# Substitutions in a nanobody against a bacterial CBM6 domain-containing protein

The target is a bacterial CBM6 domain-containing protein.

Target sequence: MPILSDFVVIQGDVNRRVGDGAILWEKNFPTGGHNGQYGILMLMIKGLTVAQKDVDVKINNKSVGKIFRYEGANANHWFTQIINIGPNILKNNGTNELQIEAVDYVGGGSDHFDDFYLRDVVCFFSQST

Starting nanobody, numbered sequentially along the chain: QVQLQESGGGLVQPGGSLRLSCAASGFTVSDAHMSWVRQAPGEGREWVSSISYLSGKTFYAKSVKGRFTIARDNVKNTLYLLMDSLKSDDTAVYYCAKVDYVEYSFIISWGQGTQVTVSS

The predicted pose of the binder on its target:
Amino acid sequence: MPILSDFVVIQGDVNRRVGDGAILWEKNFPTGGHNGQYGILMLMIKGLTVAQKDVDVKINNKSVGKIFRYEGANANHWFTQIINIGPNILKNNGTNELQIEAVDYVGGGSDHFDDFYLRDVVCFFSQST
Amino acid sequence: QVQLQESGGGLVQPGGSLRLSCAASGFTVSDAHMSWVRQAPGEGREWVSSISYLSGKTFYAKSVKGRFTIARDNVKNTLYLLMDSLKSDDTAVYYCAKVDYVEYSFIISWGQGTQVTVSS
């Protein structure tokens, strides 16, 4: 039996800012025919540089991985980051909730979040045949 | 069109309580990032609290955490700020804000503000 997979675009090419003024970015997305195995979350990130720690990514209220800070000469470039989604996180047939919450920046104290941008958020998942 | 009308401000003694309201029209409050922001005389605007549009997760500035509660009522299409244990430092004009994302920034729709004065 061949193994099938599908994908869902959670956020297109319109940039979304996360940080001061918009602490939590969240989006619902459907999965159908998912077999409970692994998934992959792909996203493009720009400008996450001075946060005190890497940004946690949650699906269905469970941490699935992190968006890593980038401290390089090209910090103003878009980079694709990939997070492996463990088994039994994505719903077989249903609506999932993705959450990405800003983190305080180094030396800023509370209430000052490192601003960053995301776009092109895509979830790939395996399906039952 | 988006409209926001704050109310519930007033004069209160230290340690007292107030409930601010923000009546919204032109959109549903549960579908938007909503915030309270305050401005003391001669000062810049200071973020106070926010509530997220999907999960309803709440966030508070360190200066108000444990004393203020943000809430929304979808039936009345109204955002609230429940303010307890008020201090003189809480004296300000309080604004309700709807935050819309745009590329690389935000568009913020503001209400007119309501004055809160904490004095003995």

All structures and binding effects described here are predicted by computation, not measured.

## Round 1: L54E and K57R

Both substitutions lie in the binder's CDR2 loop. Leu54 rests against target Glu26, Lys27 and Asn28, and its backbone hydrogen-bonds to Glu26. Binder Lys57 touches target Leu24 and forms a salt bridge with Glu101.

The pair ranks far lower than the starting design, which remains the baseline. The variant cannot be placed reliably on the target. Arginine preserves the positive charge, so repulsion between the new glutamate and target Glu26 is the likelier cause, although neither substitution is tested alone.

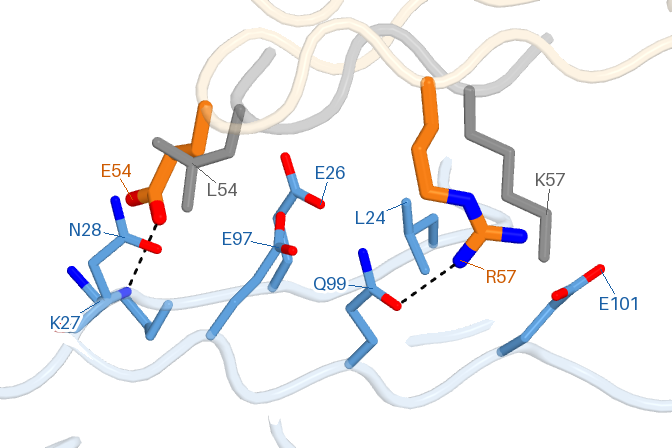
L54E and K57R, with old side chains in gray, new ones in orange and target residues, including Glu26 and Glu101, in blue. Throughout, dashed lines are the polar contacts of just the one model drawn; the discussion ignores those that don't recur across predictions.

## Round 2: Y101P and S105G

In the binder's CDR3, Tyr101 contacts target Arg16 and Ala22, while Ser105 only grazes target Arg17.

The result is a predicted gain, and both substitutions enter the baseline. Pro101 keeps the Arg16 contact but gives up Ala22, and Gly105 still just reaches Arg17. These contacts do not explain the gain. Proline restricts the backbone and glycine frees it, so loop shape may be involved.

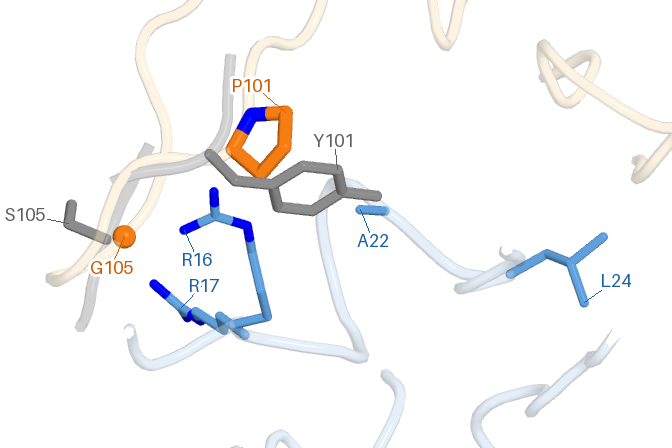
Y101P and S105G near target Arg16, Arg17 and Ala22.

## Round 3: L54N and F59L

In the baseline's CDR2, Leu54 lies against target Glu26, Lys27, Asn28 and Glu97. Binder Phe59 covers target Ile23, Leu24 and Glu101.

This variant underperforms in silico and is set aside. Asn54 hydrogen-bonds to target Asn28 and Glu97, but Leu59 reaches only Ile23, and binder Tyr53 and Ser55 each lose a hydrogen bond with target Glu26. In the framework, Trp47 gains contact with target Phe113 and Lys62 a salt bridge with target Asp104. The new interactions apparently fail to repay the lost packing and the disturbance around Glu26.

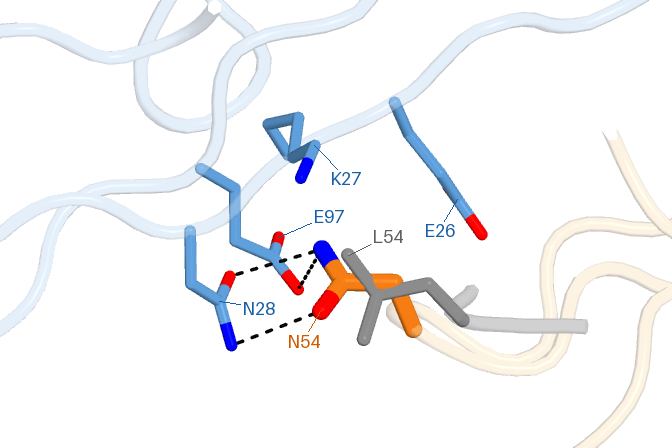
L54N beside target Glu26, Lys27, Asn28 and Glu97.

## Round 4: Y53K and P101Q

Binder Tyr53, in CDR2, lies against target Glu26 and hydrogen-bonds with it. Pro101, in CDR3, touches target Arg16.

A large predicted loss follows, so the baseline stands. No dependable model of the complex emerges. Losing the aromatic ring, loosening CDR3 or both could be responsible.

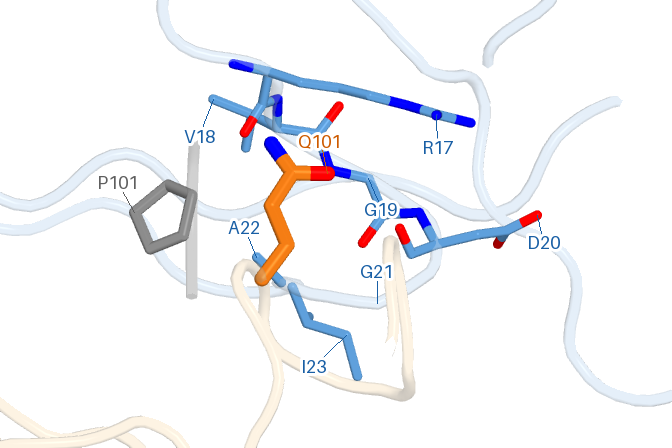
P101Q overlaid on the baseline pose, with target residues Arg17 through Ile23.

## Round 5: S55G and F59R

Ser55 of CDR2 hydrogen-bonds to target Glu26 and Gln99 through its hydroxyl, and to Glu26 through its backbone. Binder Phe59 spans target Ile23, Leu24 and Glu101.

The pair is predicted to be severely damaging and is dropped. Its binding geometry is uncertain, but chemistry suggests two costs: glycine has no hydroxyl to offer, and arginine brings a charge to the target's nonpolar Ile23 and Leu24.

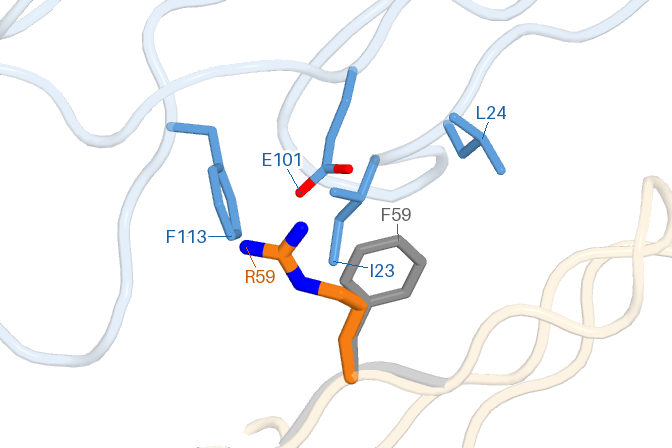
F59R overlaid on the baseline pose, near target Ile23, Leu24 and Glu101.

## Round 6: F106Y

This substitution adds a hydroxyl to Phe106 of CDR3, whose ring sits against target Arg17 and Ala22.

It is predicted to be tolerated, ranking about level with the baseline, and is not carried forward. Tyr106 keeps those contacts and also meets target Gly21. Its hydroxyl finds no hydrogen-bond partner on the target, which may be why little changes.

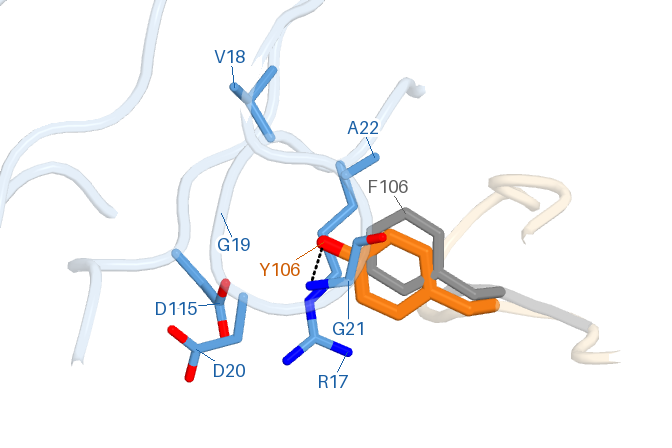
F106Y with target Arg17, Gly21 and Ala22.

## Round 7: H33V and V102W

His33, in CDR1, contacts target Ala22. Val102, in CDR3, only brushes target Asn15 and Arg16.

The ranking hardly moves, and the baseline is retained. Val33 loses the Ala22 contact and skims target Gly21, while Trp102 makes only marginal contact with Asn15. Neither original side chain seems to contribute much, although opposing effects could cancel.

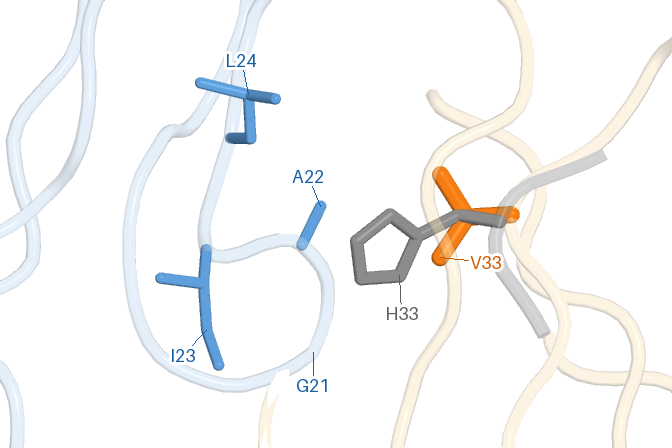
H33V next to target Gly21, Ala22, Ile23 and Leu24.

## Round 8: S52I and L54W

Both substitutions add bulk to CDR2. Ser52 touches target Leu24 and hydrogen-bonds to Glu26, while binder Leu54 fits against target Glu26, Lys27, Asn28 and Glu97.

The variant is far inferior by the score and is discarded. Modelling gives it no trustworthy position on the target. Isoleucine cannot make the serine's side-chain hydrogen bond, and either larger residue may crowd the loop away from Glu26.

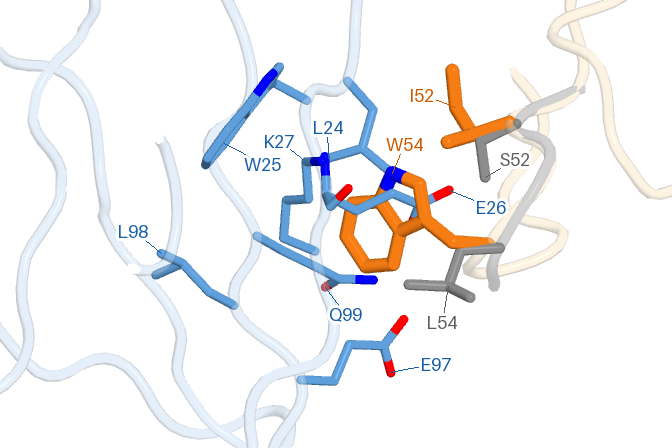
S52I and L54W overlaid on the baseline pose, near target Leu24, Glu26 and Glu97.

## Round 9: I108Y

Binder Ile108, toward the end of CDR3, has no persistent contact with the target.

Tyrosine here is neutral in silico, and the baseline keeps isoleucine. Tyr108 makes only glancing contact with target Gly21, so the position is probably too peripheral for the ring to matter.

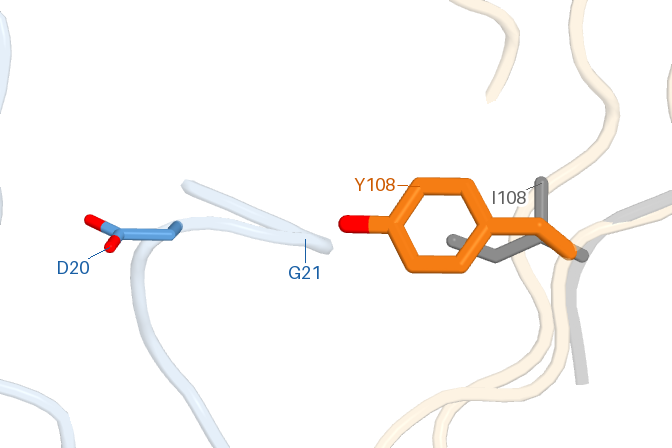
I108Y near target Asp20 and Gly21.

## Round 10: H33Y and G105S

His33 of CDR1 rests on target Ala22. Gly105 of CDR3, which lightly touches target Arg17, returns to the original serine.

The predicted gain is large, and this variant becomes the baseline. Tyr33 keeps the Ala22 contact and adds a hydrogen bond to the backbone of target Ile23. Ser105 remains marginal, and the backbone of binder Tyr53 loses its hydrogen bond to target Glu26. Tyrosine plausibly helps by reaching a backbone group that neither histidine nor valine engages, but a contribution from Ser105 cannot be excluded.

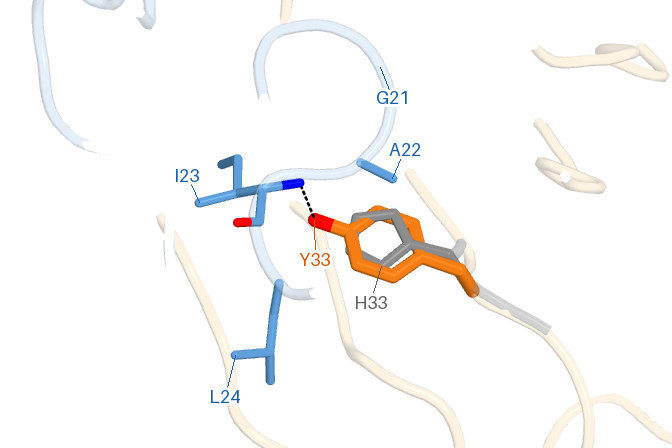
H33Y alongside target Gly21, Ala22, Ile23 and Leu24.

## Round 11: S55T and K57E

In CDR2, Ser55 hydrogen-bonds to target Glu26 and Gln99. Binder Lys57 touches target Leu24 and pairs with Glu101, but also sits near the like charge of target Lys58.

The variant ranks far below the baseline and is not kept. No reliable arrangement of the complex is predicted. Reversing the charge probably turns attraction to Glu101 into repulsion, outweighing any benefit near Lys58. The threonine may add a cost of its own.

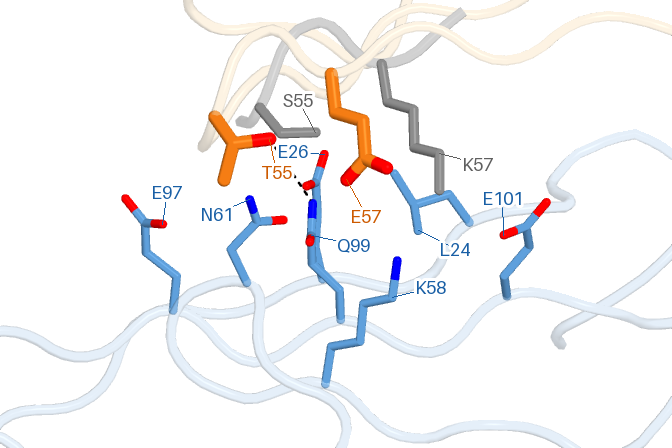
S55T and K57E among target Glu26, Lys58, Gln99 and Glu101.

## Round 12: F106W

In the current baseline, Phe106 of CDR3 contacts target Arg17, Gly21 and Ala22.

Tryptophan is predicted to be advantageous and joins the baseline. It retains those contacts, extends over target Val18 and Gly19, and hydrogen-bonds to the backbone of Arg17. Glycines leave the target's backbone accessible, which likely suits a broad, flat indole bearing an NH donor. Tyrosine, with a smaller ring and a differently placed donor, offers no such gain in round 6.

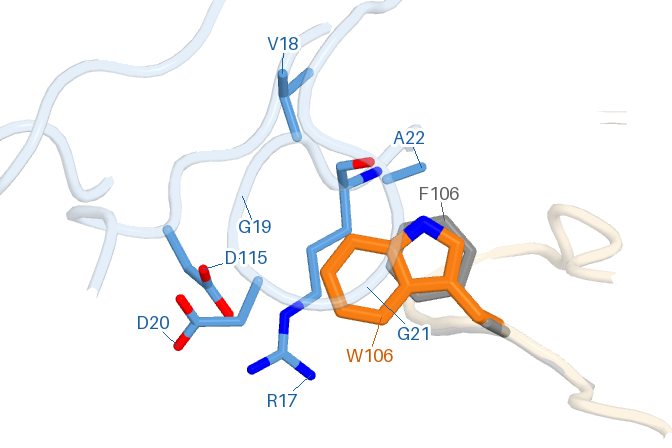
F106W with target residues Arg17 through Ala22.

## Round 13: F59I

The ring of Phe59, in CDR2, lies across target Ile23, Leu24 and Glu101.

Isoleucine is inferior by the score, so phenylalanine stays. Ile59 touches only Ile23, and binder Leu54 loses contact with target Glu97. Leucine shows the same shortened reach in round 3. This single substitution suggests that hydrophobicity is not enough here and that the span of the ring matters.

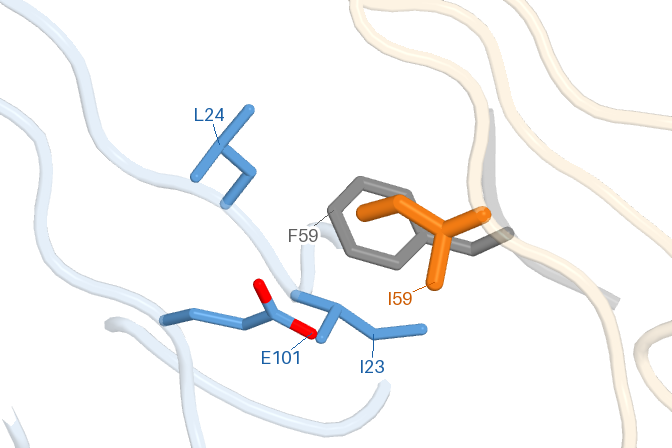
F59I facing target Ile23, Leu24 and Glu101.

## Round 14: S55G and K57L

These substitutions replace two polar CDR2 residues: Ser55, bonded to target Glu26 and Gln99, and Lys57, which contacts target Leu24 and Glu101 close to Lys58.

The predicted loss is large, and the baseline is unchanged. Gly55 loses the hydrogen bonds and merely grazes target Glu97. Leu57 keeps the Leu24 contact without the salt bridge. Binder Glu103 and Tyr104 gain hydrogen bonds to target Asn15, but these seem unable to replace the polar contacts of CDR2.

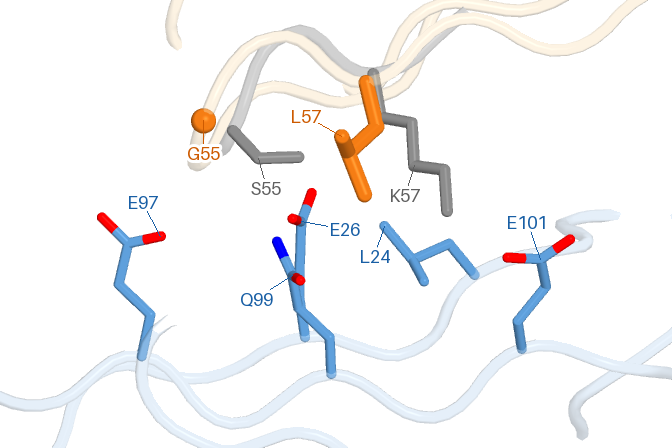
S55G and K57L near target Leu24, Glu26, Gln99 and Glu101.

## Round 15: S55T and V99L

Ser55, the CDR2 partner of target Glu26 and Gln99, changes together with binder Val99, a CDR3 residue just within reach of target Gly21 and Ala22.

The pair ranks lower and is not adopted. Thr55 preserves the serine's hydrogen bonds, which suggests that K57E is the larger problem in round 11. Leu99 settles against Gly21 and Ala22, and binder Glu103 and Tyr104 again bond to target Asn15. However, binder Trp106 loses its hydrogen bond to target Arg17 and its contacts with Val18 and Gly19. Leucine may displace the indole, although the two substitutions are not separated.

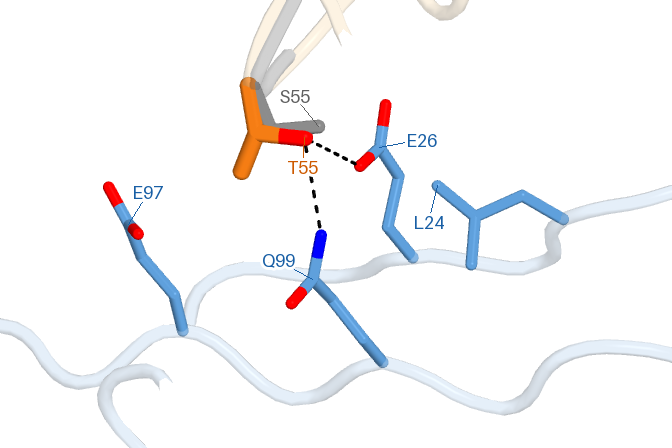
S55T beside target Glu26, Glu97 and Gln99.

## The design with H33Y, Y101P and F106W

The best design is the baseline from round 12. It ranks far higher than the start, and its interface is predicted with confidence. It carries H33Y, Y101P and F106W, with position 105 back at serine.

Final sequence: QVQLQESGGGLVQPGGSLRLSCAASGFTVSDAYMSWVRQAPGEGREWVSSISYLSGKTFYAKSVKGRFTIARDNVKNTLYLLMDSLKSDDTAVYYCAKVDPVEYSWIISWGQGTQVTVSS

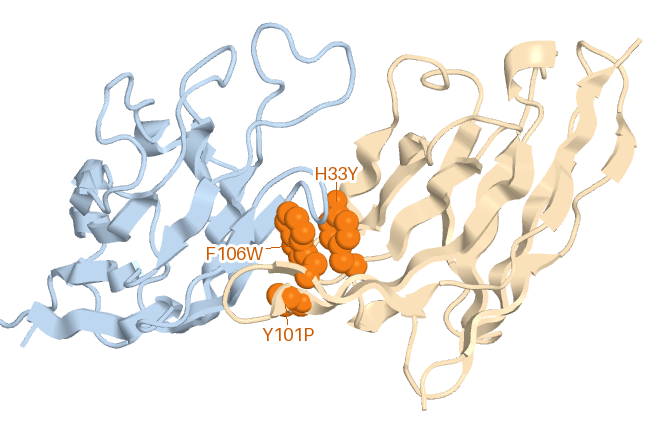
The final complex, with the target in pale blue, the binder in pale orange and the side chains changed by H33Y, Y101P and F106W as orange spheres.

## What the predictions favor

Along target Arg17 to Ile23, the predictions favor aromatic side chains that both cover the surface and hydrogen-bond to its backbone. Tryptophan at binder position 106 has the clearest support. Tyrosine at 33 is also favored, as is proline at 101 against target Arg16, though each is tested only alongside another substitution.

In CDR2, they favor small hydroxyl residues at 52 and 55 for target Glu26, with Ser55 also reaching Gln99. They also favor keeping binder Tyr53 and Leu54, a positive charge at 57 opposite target Glu101, and phenylalanine at 59 over target Ile23 and Leu24. Framework Trp47 and Lys62, never varied, complete the interface near target Asp111.

The changes to avoid, judged mostly from paired substitutions, are acidic residues facing the target's glutamates, extra bulk at binder positions 52 and 54, loss of the hydroxyl at 55 or the ring at 59, and crowding around Trp106. Larger rings at the peripheral positions 102 and 108 bring no evident predicted benefit.